Client: My target is a thioesterase domain-containing protein from Actinomycetes, possibly just one domain of it.

Its sequence is: MNATGRWLLREPLPEVPARLFCLPYSGTGASSLRRWPARIGQLEVCPVQLPGREHRIRHEPYQDVQRFADDACEALAPWLDRPYALFGHCMGALLAHALAVRLERSAERPPALLVVSSAVVPHLPPSRRYRAPSPGVTGVYHPSMTDEEFTAELHQVSQALGGGDVLPELVPLALRVLRADVELCYGYQLAAPVPVRCPVTALGWTDDPEVAPAQMDGWRDYGTVRRHDLDGGKLTYLAAPPALLRIIEDDFAEAVSARPAATSS

The starting minibinder, 82 residues long, is: GKTRKERVLEYAKERVDEMNFQYLEGIITEMIEDDFDPEFVSEYSKELLLRIADTLEIDVSEDMSKEELVEAIKDFMEEINE

What is the site like?

Consultant: It combines a hydrophobic patch, including the target's Leu161, Val166, Leu167, Leu170 and Leu173, with charged residues such as Arg34, Arg58 and Glu169. The binder meets it mainly through its second helix, helped by the third and fourth. All structures and outcomes here are computed predictions, unchecked by experiment.

Client: Does Glu30Lys/Asp34Tyr compromise recognition of the target?

Consultant: Yes, predicted recognition is compromised. The binder's Glu30 and Asp34 both form salt bridges with the target's Arg58, and the variant has no reliable placement. Removing both acids and putting a positive charge near an arginine plausibly explains this, though I can't separate the substitutions. The starting design remains the current lead.

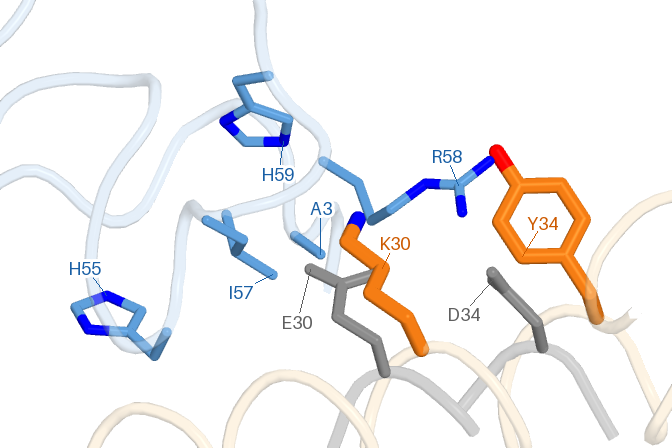
Glu30Lys/Asp34Tyr near the target's His55, Ile57 and Arg58, with old side chains in gray, new ones in orange and target residues in blue. Throughout, dashed lines are the polar contacts of just the one model drawn; the text follows the consensus of the predictions, so the two can differ.

Client: Would the Phe76Tyr variant be preferred over the current lead?

Consultant: No, neither is predicted to bind better. Position 76, in the binder's fifth helix, makes no lasting target contact with or without the added hydroxyl. The substitution is set aside in this round.

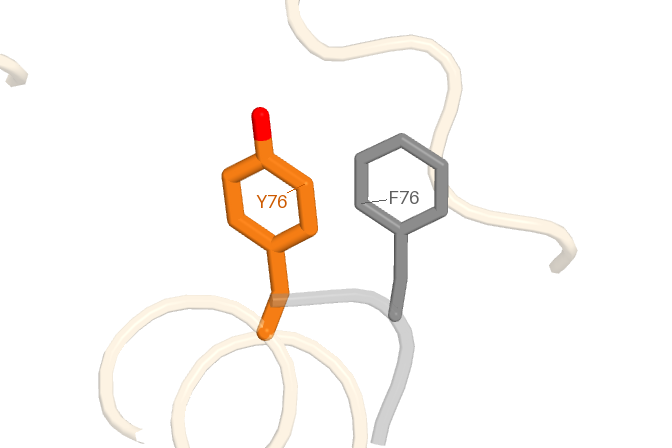
Phe76Tyr, with no target residue close enough to draw.

Client: Does Glu30Arg/Arg51Gly disrupt association with the target?

Consultant: Yes, predicted association is disrupted, so neither substitution is kept. The binder's Glu30 pairs with the target's Arg58, while its Arg51 lies against Leu167 and pairs with Glu169. Without them, the binder's position becomes uncertain. Charge repulsion at 30 or the missing side chain at 51 could each be responsible.

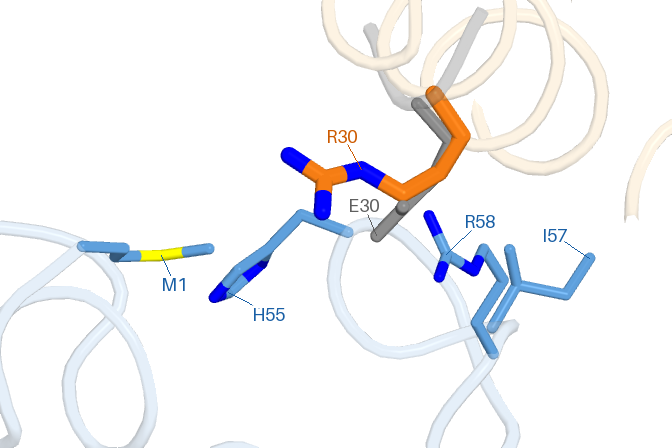
Glu30Arg near the target's His55, Ile57 and Arg58.

Client: Does Tyr44Leu turn this into a better or a worse binder?

Consultant: A better binder, by prediction, and it becomes the current lead. Tyr44, in a binder loop, only grazes the target's Ile57, and leucine makes no persistent contact. Elsewhere, the binder's Ile27 gains packing against the target's Leu173, while Glu30 loses its salt bridge to Arg58. The smaller side chain may let the second helix settle differently.

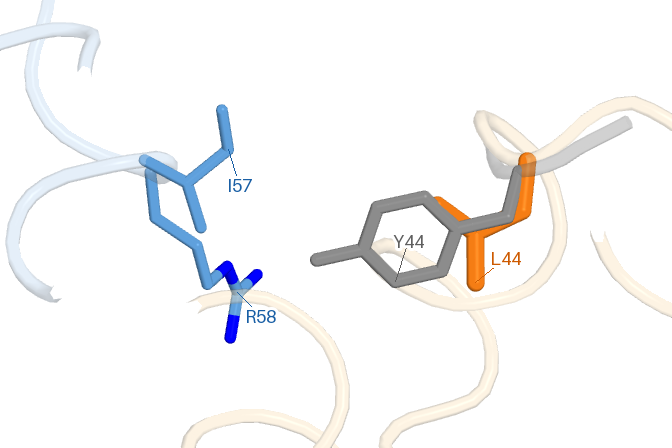
Tyr44Leu near the target's Ile57 and Arg58.

Client: Would Gly26Pro/Phe76Tyr make the binder better?

Consultant: Probably, yes; predicted binding improves, and both substitutions join the current lead. Gly26, in the second helix, only brushes the target's Glu54, His55 and Ile57, whereas proline's ring rests against Glu54 and Ile57. The binder's Met19 also gains contact with the target's Gly163. Tyr76 stays off the interface and was neutral alone in the starting design, so proline is the likelier cause, perhaps by adding nonpolar surface and restricting the backbone.

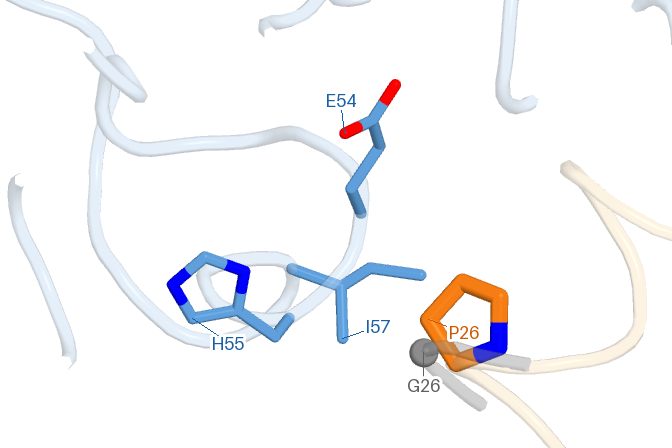
Gly26Pro beside the target's Glu54, His55 and Ile57.

Client: Does Ile27Ala compromise recognition?

Consultant: Yes, severely, according to the prediction, so Ile27 stays. Isoleucine presses against the target's Leu173, which alanine hardly reaches. The binder's Asp34 and Asp37 also lose salt bridges to Arg58. New contacts form, from the binder's Phe40, Glu43 and Leu48 to the target's Ile57, Arg176 and Leu173 respectively, but apparently cannot make up for the losses.

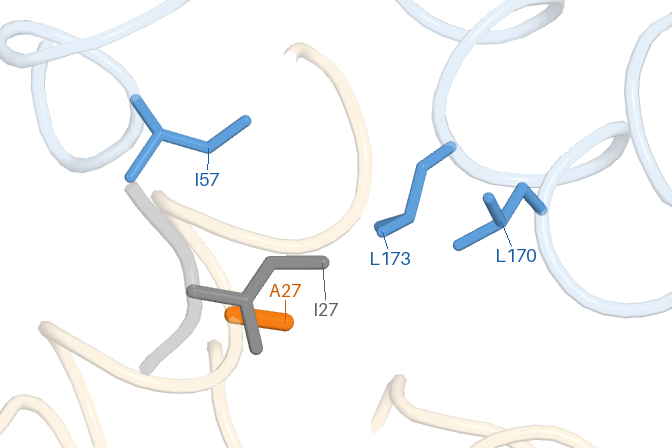
Ile27Ala among the target's Ile57, Leu170 and Leu173.

Client: Would Pro26Ile/Leu48Phe be preferred for engaging the target?

Consultant: No, the current lead is predicted to bind far better. Its Pro26 sits against the target's Glu54 and Ile57, and its Leu48, in the fourth helix, against Glu169 and Leu170. The variant finds no dependable binding arrangement. Both replacements are bulkier and may crowd the interface, but neither can be blamed individually.

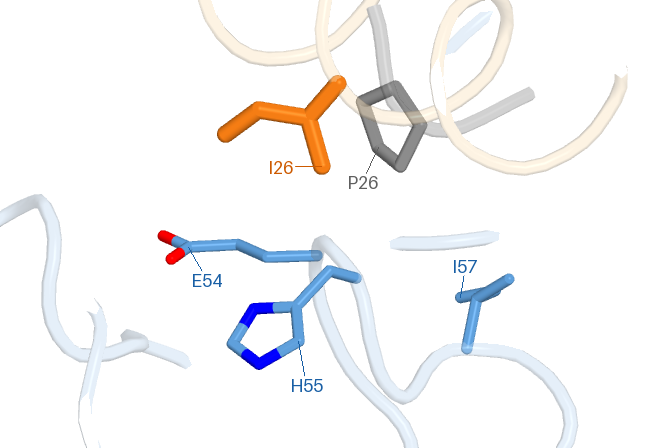
Pro26Ile beside the target's Glu54, His55 and Ile57.

Client: Does Met31Ile disrupt association?

Consultant: No, predicted association is promoted, and this variant becomes the current lead. Position 31 is in the second helix, but neither side chain keeps contact with the target. The binder's Phe40 gains packing on the target's Ile57 and Glu43 pairs with Arg176, while Asp34 loses its bridge to Arg58. I infer an indirect effect, perhaps through the way the binder's helices fit together.

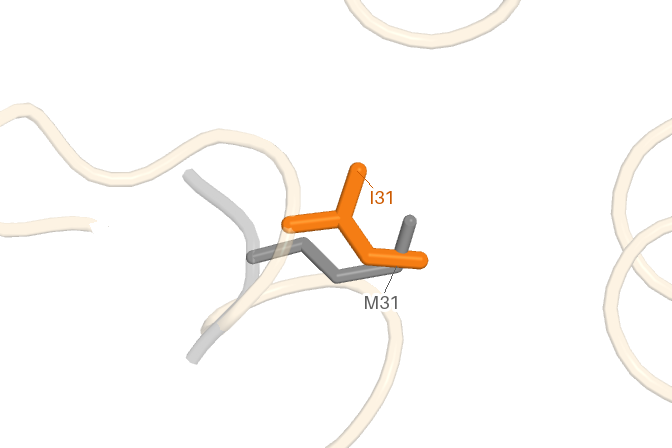
Met31Ile, with no target residue near enough to show.

Client: With Ile31 in place, does Ile27Ala give a better or a worse binder?

Consultant: A worse one in the prediction, so it is dropped. The binder's Ile27 now touches both Ile57 and Leu173 of the target, while alanine manages only a faint contact with Leu173. The binder's Glu30 picks up Ile57 and Leu48 picks up Leu173, but these neighbors seem poor replacements for one side chain spanning both.

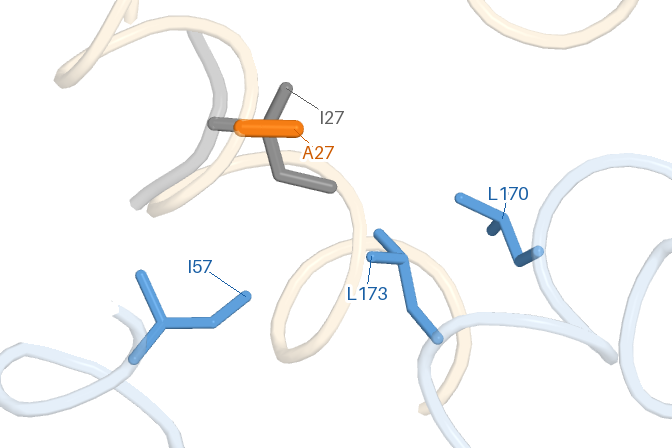
Ile27Ala with the target's Ile57, Leu170 and Leu173 around it.

Client: Would Val8Ile make the binder better?

Consultant: Probably not; predicted binding looks unchanged, and the current lead stands. Position 8, in the first helix, has no regular target contact with either residue, and the extra carbon seems to be tolerated.

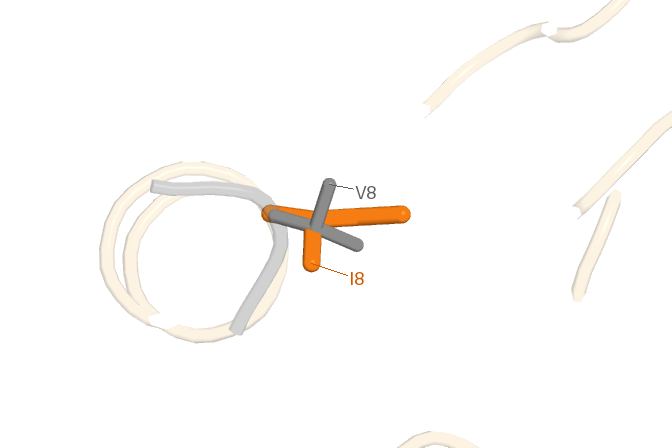
Val8Ile, with no target residue within drawing distance.

Client: Does Arg15Gly compromise recognition?

Consultant: Yes, recognition is predicted to suffer, so Arg15 stays. Neither residue holds a target contact, so contacts don't explain it. Glycine may loosen the first helix shortly before the binder's interface segment begins.

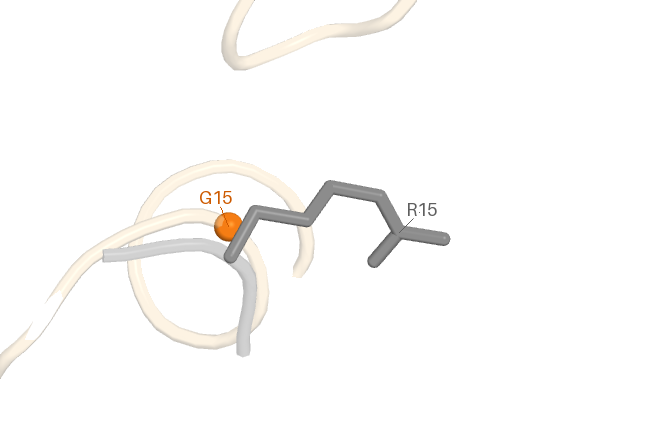
Arg15Gly, with no target residue close enough to appear.

Client: Would Val8Ile/Val16Ile be preferred over the current lead?

Consultant: No, the current lead is expected to bind better and is retained. Neither position engages the target, before or after. Since Val8Ile alone is neutral, suspicion falls on Val16Ile, in the loop leading to the second helix, or on the combination. The contacts offer no mechanism.

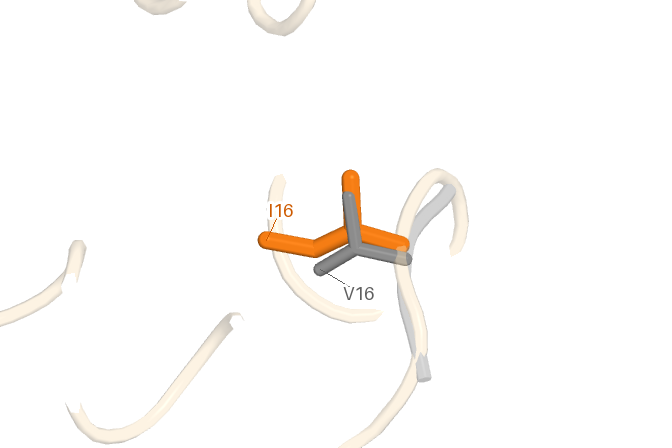
Val16Ile, with no target residue near enough to draw.

Client: Does Val8Ile/Ile27Ala disrupt association?

Consultant: Yes, modelled association is disrupted, and the pair is discarded. Position 8 stays off the interface. Alanine at 27 again gives up the target's Ile57 and most contact with Leu173, which the binder's Glu30 and Leu48 respectively take over. This mirrors Ile27Ala alone, making it the probable cause.

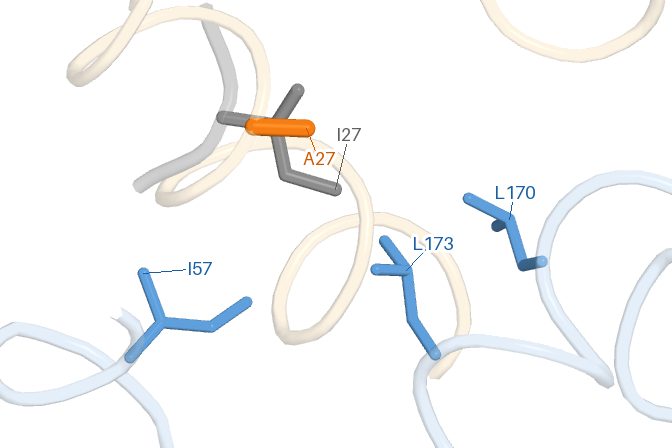
Ile27Ala facing the target's Ile57, Leu170 and Leu173.

Client: Is the binder better or worse with Pro38Glu?

Consultant: Neither; predicted binding stays comparable, and Pro38 remains. This third-helix position has no stable target contact as either residue. The binder's Glu43 loses its salt bridge to the target's Arg176, which suggests that pairing contributes little.

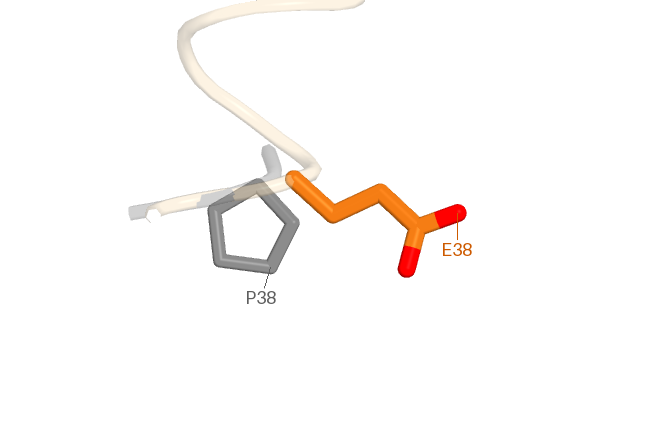
Pro38Glu, with no target residue close enough to show.

Client: Would Gln22Lys make the binder better?

Consultant: Probably not; it looks unchanged in the prediction, so Gln22 stays. This second-helix glutamine hydrogen-bonds to the target's Ser31, which lysine only skims. The bond appears dispensable, perhaps because water can readily replace it.

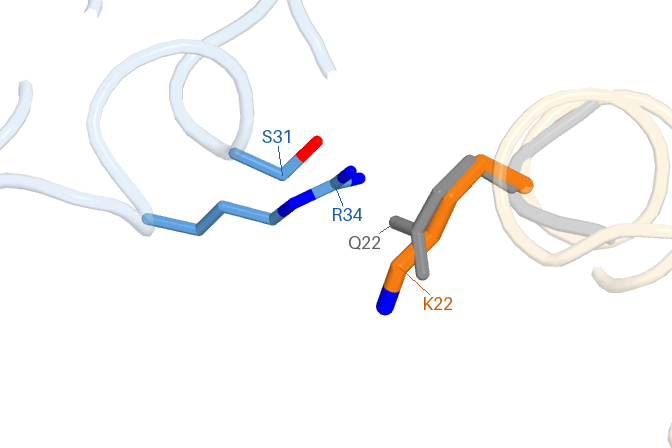
Gln22Lys near the target's Ser31 and Arg34.

Client: Does Asn20Tyr compromise recognition?

Consultant: Yes, predicted recognition is badly compromised, and Asn20 is kept. Near the start of the second helix, it hydrogen-bonds to the backbone of the target's Asp165 and Leu167 and nestles against Val166, Leu167 and Leu170. With tyrosine, no credible complex emerges. Asparagine's compact amide can both donate and accept hydrogen bonds, and a bulky ring probably cannot reproduce that geometry.

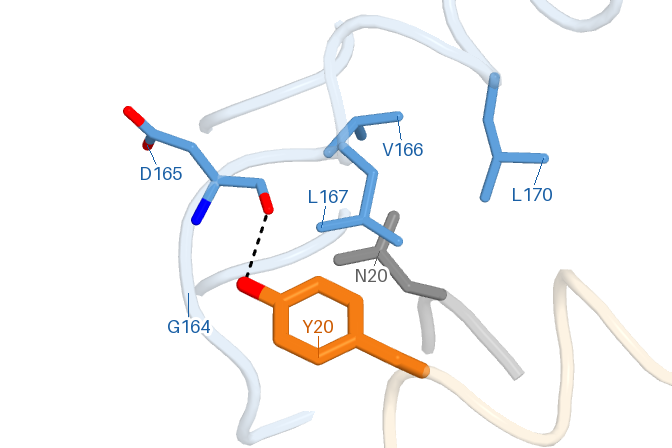
Asn20Tyr beside the target's Asp165, Val166, Leu167 and Leu170.

Client: Would Glu47Asp be preferred for engaging the target?

Consultant: No, neither is predicted to bind better, and the current lead is unchanged. Both acids at this fourth-helix position make only glancing contact with the target's Glu169. The bridge from the binder's Glu43 to Arg176 disappears, again without evident cost.

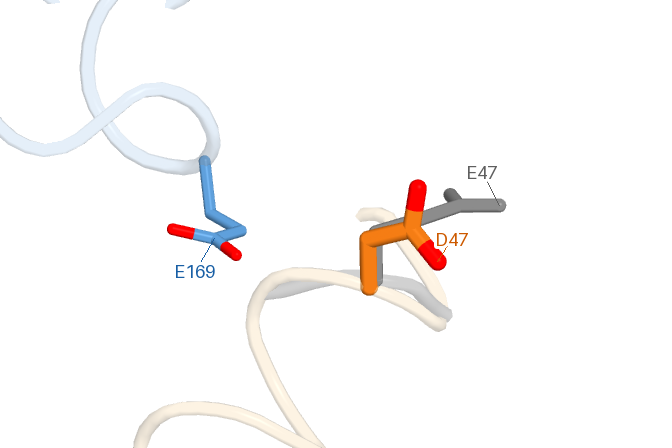
Glu47Asp near the target's Glu169.

Client: Which design comes out best overall?

Consultant: The one carrying Gly26Pro/Met31Ile/Tyr44Leu/Phe76Tyr. It is predicted to bind far better than the starting design, with a confidently modelled interface, although only Pro26 among those four positions consistently touches the target.

Its sequence is: GKTRKERVLEYAKERVDEMNFQYLEPIITEIIEDDFDPEFVSELSKELLLRIADTLEIDVSEDMSKEELVEAIKDYMEEINE

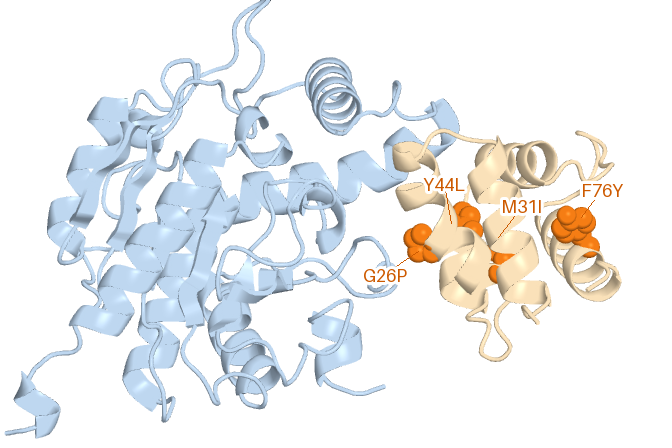
The final complex, with the target in pale blue, the binder in pale orange and side chains that differ from the start as orange spheres.

Client: So what does this target want from a binder?

Consultant: The predictions favor a helix with a small amide, Asn20, bonding to the target's loop backbone, and a sizeable hydrophobic side chain, Ile27, spanning the target's Ile57 and Leu173. Compact Pro26 appears to suit Glu54 and Ile57. The binder's Met19, Tyr23, Leu24 and Leu48 cover the hydrophobic patch, and Phe40 lies against Ile57 and Arg58, though none of these is varied alone.

Around that core, they favor complementary charges: the binder's Glu30 opposite the target's Arg58, and Arg51 opposite Glu169, with the caveat that the evidence comes from paired substitutions. The binder's Glu18 also pairs with the target's Arg34, but is untested. The polar contacts of the binder's Gln22 and Glu43 look optional. Behind the interface, Ile31 and Leu44 are favored, apparently for indirect reasons.

The changes to avoid, as predicted, are a bulky ring at 20, alanine at 27 and glycine at 15. Positive charge at 30, added bulk at 26 and 48 together, and isoleucine at 16 also warrant caution, though each appears only within a pair of substitutions.